Side-chain swaps in a minibinder against phosphoglycerate kinase

The target is phosphoglycerate kinase from Phyllobacteriaceae, possibly a single domain of it: MNVSGTLDGKTVIVRADLVGGLTPEFGRYLAGLATSGARVAVLAGYGSPQGDFNAALSLRRFVKPLKEASGVPVRFVAECVGGGAEAGLADTPFGTIALLENVRFHPDERRLSRAFAIRLSALGDYFSAPGELPEPAAAWIGELAAMLPAPETNLTEPA

The starting design is a 90-residue minibinder: SEAYLRGLEERFMRLLQLYIDGKLSEEGLRRFVAAVLEDGSKTEVIIKLARIAKEAQENRPVFELAIEVLRYVFRRRSREAYEERMRRAA

The two are predicted to dock like this:
Amino acid sequence: MNVSGTLDGKTVIVRADLVGGLTPEFGRYLAGLATSGARVAVLAGYGSPQGDFNAALSLRRFVKPLKEASGVPVRFVAECVGGGAEAGLADTPFGTIALLENVRFHPDERRLSRAFAIRLSALGDYFSAPGELPEPAAAWIGELAAMLPAPETNLTEPA
Amino acid sequence: SEAYLRGLEERFMRLLQLYIDGKLSEEGLRRFVAAVLEDGSKTEVIIKLARIAKEAQENRPVFELAIEVLRYVFRRRSREAYEERMRRAA
């Protein structure tokens, strides 16, 4: 059941597996967050770009599948941290989704995961990492979960 | 006004330093932030980051980054709260 308005004016950061985790259940979860009033910022790693930009590994290709899975407008934001990411989120209406660029393009994602998580924490109010994480999970995920509360909703997270 | 918001940010940074130095309790810092932001979830983000800064004092790069992010987040959130109050008063 959607609890409309419980996330009004809130930005929810969601870690996604865009390769194996773009299920109908995940799409409904994102839609539920958006319907609850949230701006949803999706973070994901893809491939092995080794801390550099690689156009073949850009997440831009996932905008359409993410929109199809969620039924919610999706905006691509070409950065995942810093002023560009912040500006891209500011341009993203509440009730919609921003897909941020591949976190693995940023060298700190692996090297300085706590510092990376601190920078990510500036982007949102809540953090959700639904589903089973790979073993080992990227360290920034656990660091960010310690910095931002989980969204308090009646939504069922995908398994 | 911009002067009001700048004053809030300066006060936050002073209170944050007192908290880091052990001269202000976490609850004292929370009370100020909560009064400015009027939002519990956003308040707790700042408190968690403040704890990280206090714990990271001997890790200079992490400490300095946490302080910079705290200033930025407080500045943004206090502006949002101020603008919301102005909308309610209109």

The site on the target includes helical residues from R114 to A122, along with E86 and M147, loop residues such as D125 and L148, and the strand residues K10 and Y126. The binder faces it mainly with helices 3 and 4. Nothing here is measured: all structures and outcomes are computed predictions. Each design makes one swap in the template, meaning the best design so far, and is ranked against it.

What does D39V do to predicted binding? Decline, and a steep one. In the template, the binder's loop residue D39 forms a salt bridge with target K10. Valine has no charge to offer the lysine, and the variant cannot be placed on the target with confidence, which suggests that this charge pair helps anchor the binder.

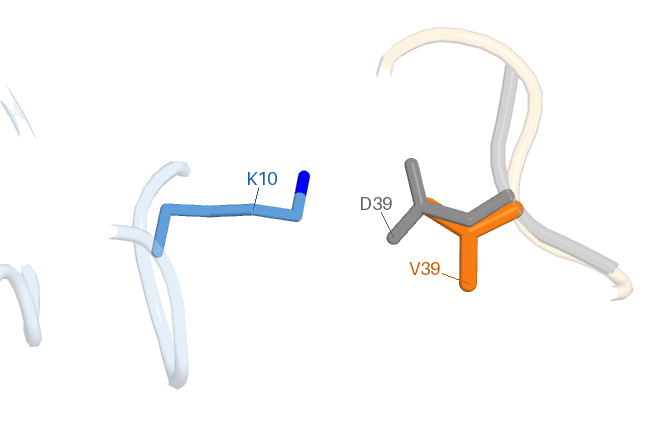
D39V is shown near target K10, with the old side chain in gray, the new one in orange and target residues in blue. These views use one predicted model apiece and draw its polar contacts as dashes; the text counts only contacts that most of the models share.

Does R77F make a better or a worse binder? A far worse one, by prediction. R77, on binder helix 4, pairs with the negative charge of target D125. Phenylalanine would leave that carboxylate beside a nonpolar ring, a likely reason why no reliable complex emerges.

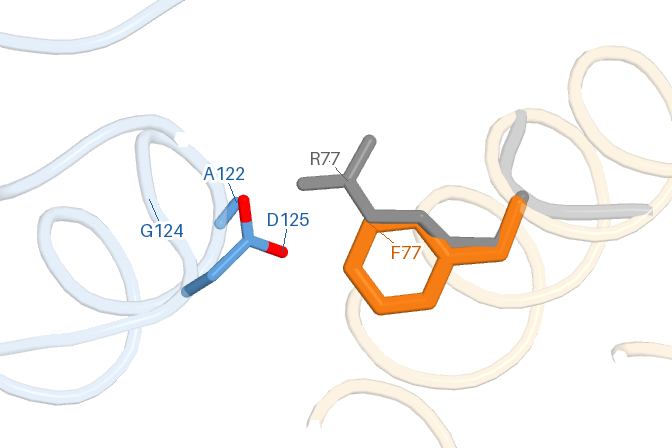
R77F is overlaid on the template's pose beside target A122, G124 and D125.

Is K48T an improvement or a regression on the template? A large predicted regression. K48, on binder helix 3, lies against target M147, as lysine can through its long hydrocarbon stem. With threonine, the binder's position becomes uncertain. This short, branched residue may fail to cover the methionine, and it is also less suited to a helix.

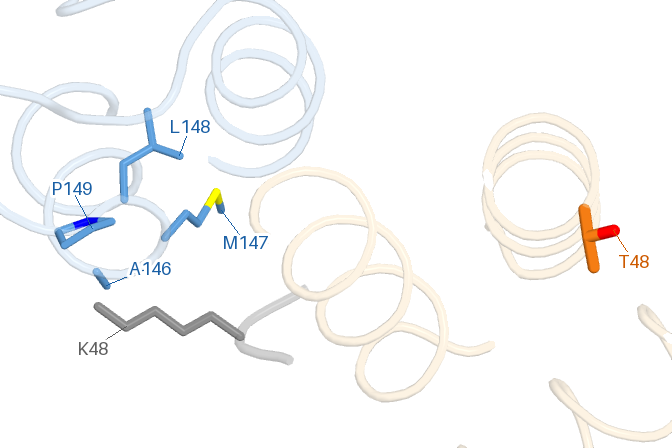
K48T is overlaid on the template's pose near target A146, M147, L148 and P149.

Would K48L help or hurt the interaction? It is predicted to hurt badly. Leucine favors helices and would seem a natural partner for target M147, yet it too gives no trustworthy arrangement. Neither greasiness nor helix preference appears sufficient, so lysine's reach, flexibility or charge may be what matters.

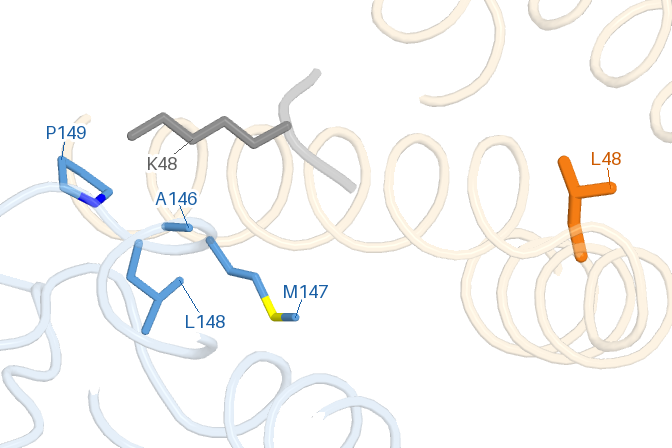
K48L is laid onto the template's pose, with target A146 through P149 drawn.

What is the expected outcome of S41F? Much diminished binding. S41, on binder helix 3, hydrogen bonds to target K10 and Y126 and rests against the tyrosine. Phenylalanine removes the hydroxyl and adds a bulky ring that may not fit there. The prediction no longer settles on a binding mode.

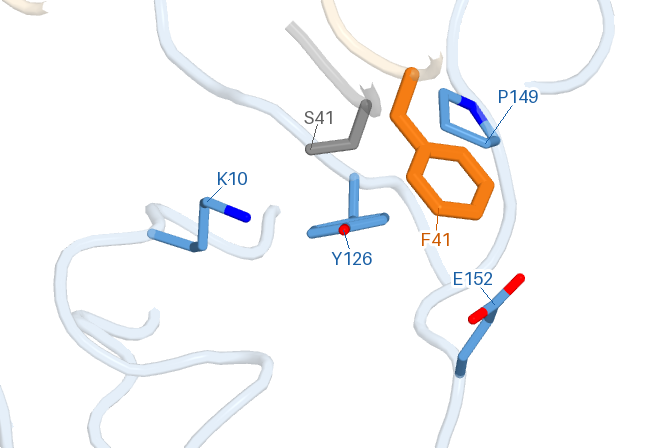
S41F appears with target K10, Y126, P149 and E152.

Suppose R77Y is introduced: what happens to binding? It is predicted to weaken. The salt bridge from binder R77 to target D125 is again given up, and the placement is again doubtful. Tyrosine costs less than phenylalanine, perhaps because it is more polar, but neither ring replaces the positive charge.

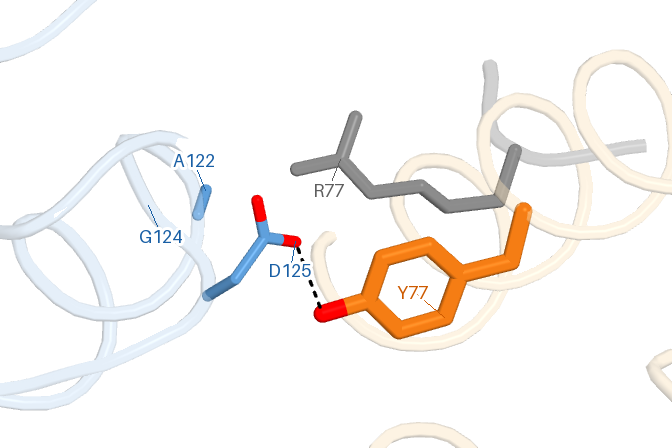
R77Y is shown beside target A122, G124 and D125.

What verdict describes the predicted effect of I52M on binding? Decline, by a wide margin. I52, on binder helix 3, touches target M147, whereas the variant finds no dependable fit. Methionine is also hydrophobic, so the loss may reflect a need for isoleucine's compact, branched shape.

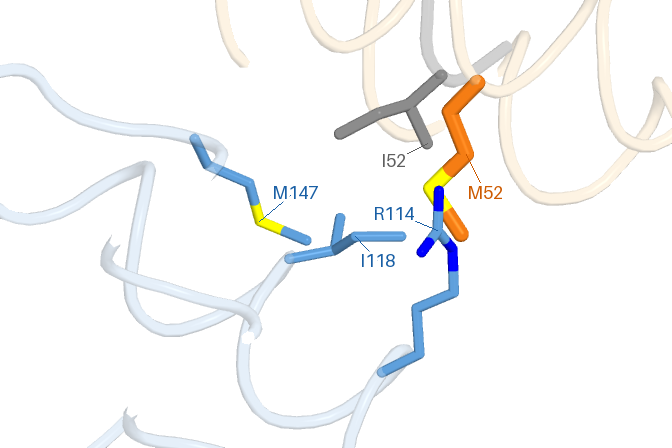
I52M is overlaid on the template's pose near target R114, I118 and M147.

Does L65A turn this into a better or a worse binder? A far better one, as modelled, and it becomes the template. On binder helix 4, alanine meets the same target residues as leucine does: A115, I118 and R119. Elsewhere, binder P61 now reaches target L112, and binder E68 forms a salt bridge with target R119. A plausible reading is that the smaller side chain lets helix 4 settle more snugly.

There are trade-offs on helix 3. Binder S41 loses its hydrogen bond to target K10 and its packing against target Y126, while binder K42 leaves target D125 and sits near the like charge of K10. The gains appear to outweigh these costs.

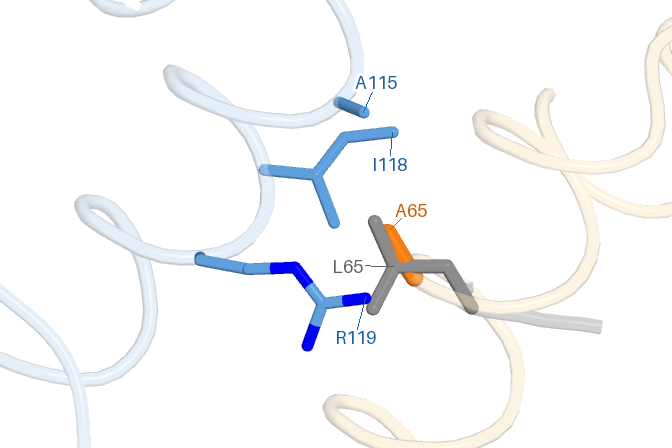
L65A is shown against target A115, I118 and R119.

Is Y72K an improvement or a regression on the template, which now carries L65A? A predicted improvement, and it is carried forward. Y72, on binder helix 4, leans on target E86 and A122. Lysine gives up A122 but stays against E86 and forms a salt bridge with it. An opposite charge seems to suit this glutamate better than an aromatic ring does.

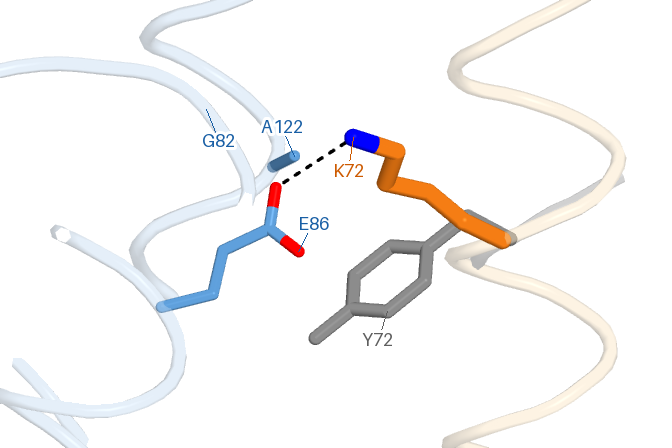
Y72K appears with target G82, E86 and A122.

Would V69D help or hurt? It is expected to hurt severely. V69, on binder helix 4, nestles among target I118, R119 and A122, and with aspartate no convincing complex is found. Although the arginine might look like a partner, the cost of stripping water from a carboxylate in this largely nonpolar patch probably dominates.

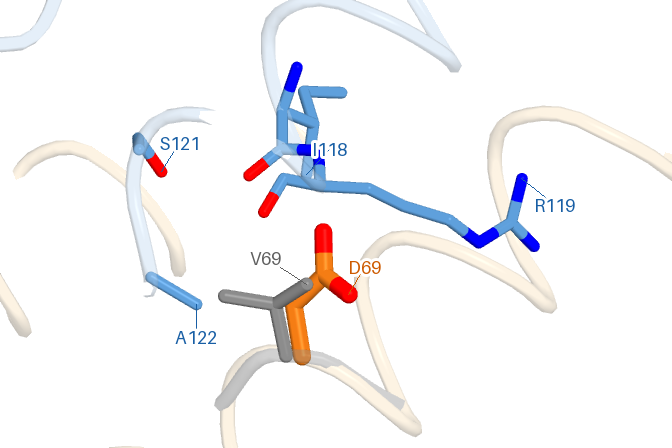
V69D is laid onto the template's pose among target I118, R119, S121 and A122.

What binding outcome is expected from I52Q? A sharp drop. Glutamine puts a polar amide where binder I52 meets target M147, and the docking becomes unreliable. Both glutamine and methionine are longer and more flexible than isoleucine, which strengthens the inference that shape matters here.

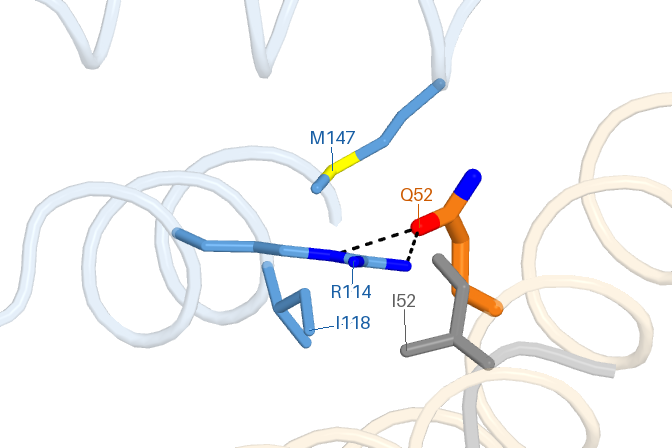
I52Q is shown near target R114, I118 and M147.

Suppose the binder takes on E68I: what follows? Predicted binding weakens greatly. E68, on binder helix 4, holds the salt bridge to target R119 that appears with L65A. Isoleucine cannot make that pairing, and the binder's location is left in doubt, suggesting that the bridge is an important support.

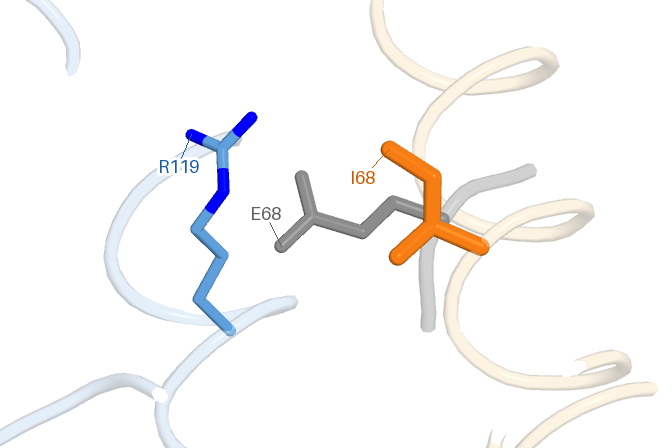
E68I is overlaid on the template's pose next to target R119.

What is the computed consequence of E68N for binding? Decline. Asparagine drops the salt bridge to target R119 and makes no lasting contact of its own. Binder A65 and V69 also lose touch with R119, as does binder K48 with target M147. A neutral polar residue does less harm than isoleucine, but glutamate's charge and reach both seem useful.

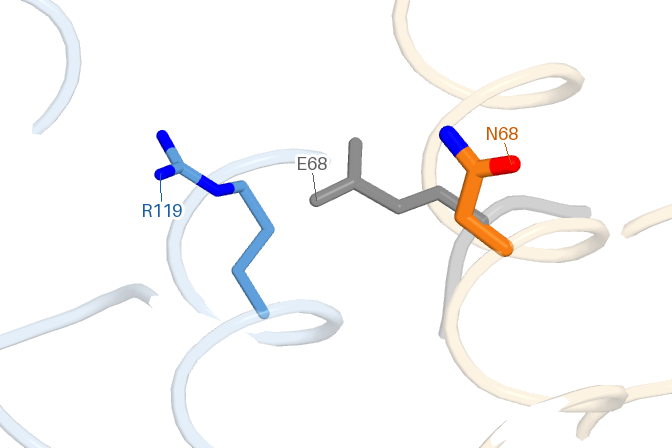
E68N is shown next to target R119.

Does V45H give a better or a worse binder? A better one, by prediction, and it joins L65A and Y72K in the template. V45, on binder helix 3, contacts target L148. Histidine keeps that contact, extends to target M147 and S121, and hydrogen bonds to the serine. Binder L49 also comes against M147. The ring probably suits this mixed surface because it offers a flat face for packing and nitrogens for hydrogen bonding.

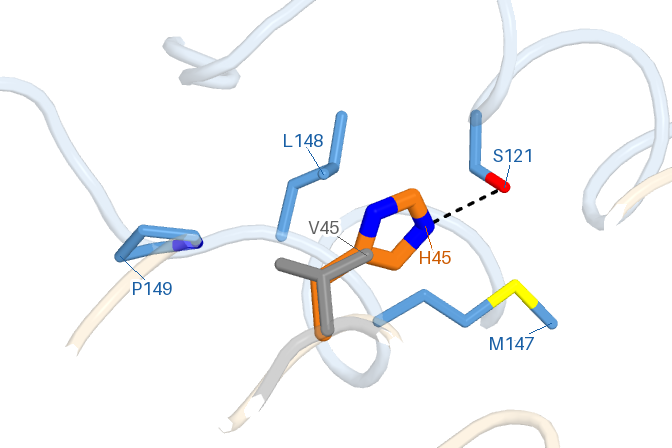
V45H appears among target S121, M147, L148 and P149.

Is V62D an improvement or a regression? Neither; it is predicted to perform on par, and the template keeps valine. Either residue at this spot on binder helix 4 rests against target R114, and aspartate adds a hydrogen bond to the backbone of target A115. Binder I52 also gains contact with target I118, and binder E55 forms a salt bridge with R114. The contacts do not explain why these additions bring no benefit.

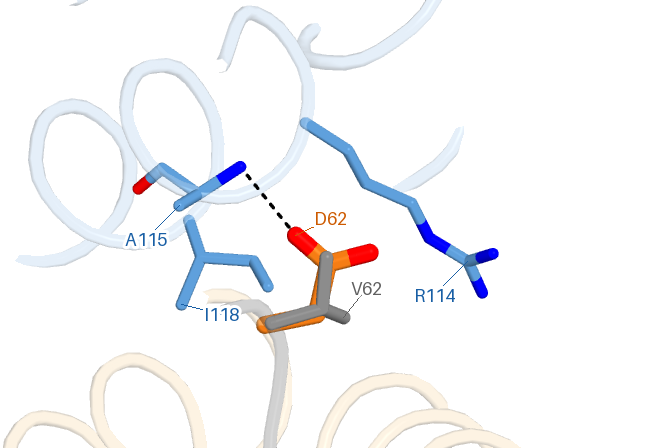
V62D is shown with target R114, A115 and I118.

Would V73Y help or hurt the interaction? Hurt, according to the prediction. V73, on binder helix 4, sits against target A122, while tyrosine merely grazes target S121. Binder R76 loses its hydrogen bond to the A122 backbone, and binder L49 and V69 part from target M147 and R119, respectively. Binder D39 also nears the like charge of target D125. New contacts from binder S41 to target K10 and binder I52 to target I118 do not compensate. The large ring may be nudging the whole binder out of position.

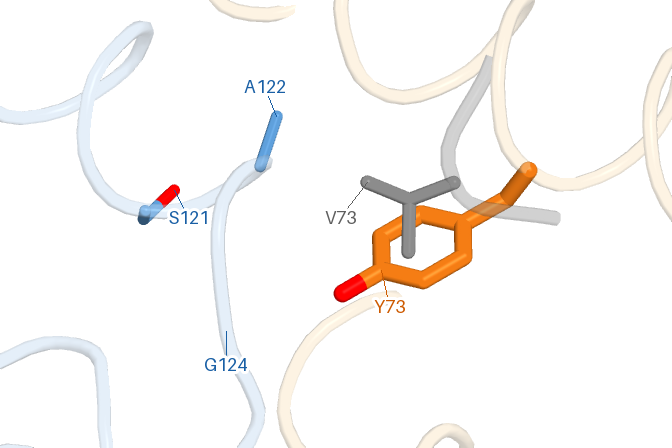
V73Y appears beside target S121, A122 and G124.

What is the expected outcome of H45Y? Probably unchanged binding, so histidine stays in the template. Tyrosine preserves the hydrogen bond to target S121 and the packing against S121 and L148, although neither it nor binder L49 now touches target M147. The tie suggests that what counts at position 45 is a ring able to hydrogen bond to the serine.

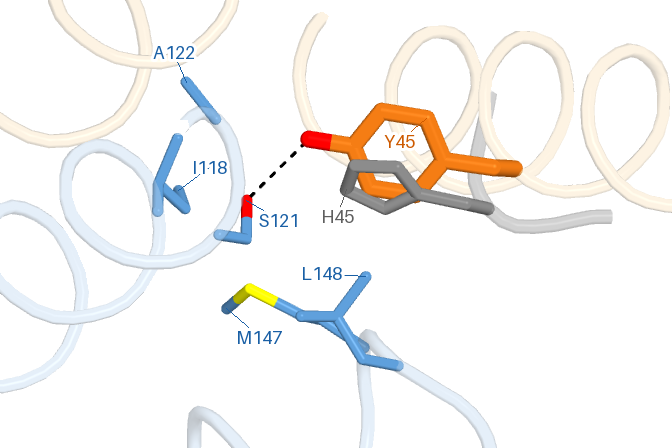
H45Y is shown among target I118, S121, A122, M147 and L148.

The best design of the series carries V45H, L65A and Y72K. It ranks far above the start, and its interface is predicted with confidence.

Its sequence is: SEAYLRGLEERFMRLLQLYIDGKLSEEGLRRFVAAVLEDGSKTEHIIKLARIAKEAQENRPVFEAAIEVLRKVFRRRSREAYEERMRRAA

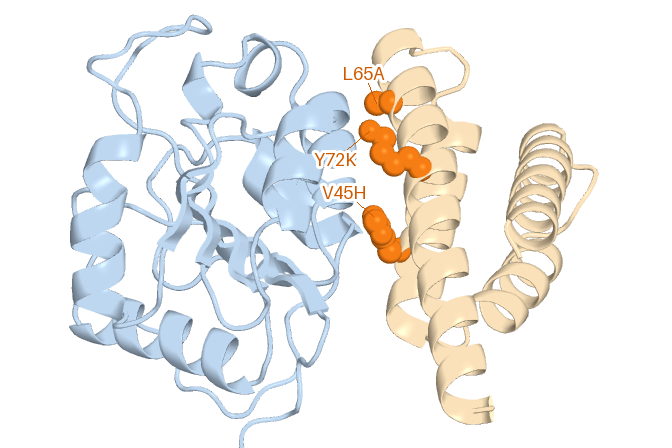
The whole final complex shows the target in pale blue and the binder in pale orange, with the swapped side chains H45, A65 and K72 as orange spheres.

What, then, does this target want from a binder? Against the target helix bearing A115, I118 and A122, the predictions favor small nonpolar side chains: alanine at binder position 65 and valines at 69 and 73. Around target M147 and L148, they favor keeping binder K48 and I52, with histidine or tyrosine at 45 to reach target S121. They also favor matched charges around this packing, pairing binder D39 with target K10, binder E68 with target R119, binder K72 with target E86, and binder R77 with target D125.

The predictions argue against neutral replacements in those pairs, large rings at binder positions 41 and 73, leucine's bulk at 65, shorter uncharged residues at 48, and long flexible ones at 52. Aspartate is tolerated at binder position 62 but strongly disfavored at 69, where the predictions prefer a compact hydrophobic side chain.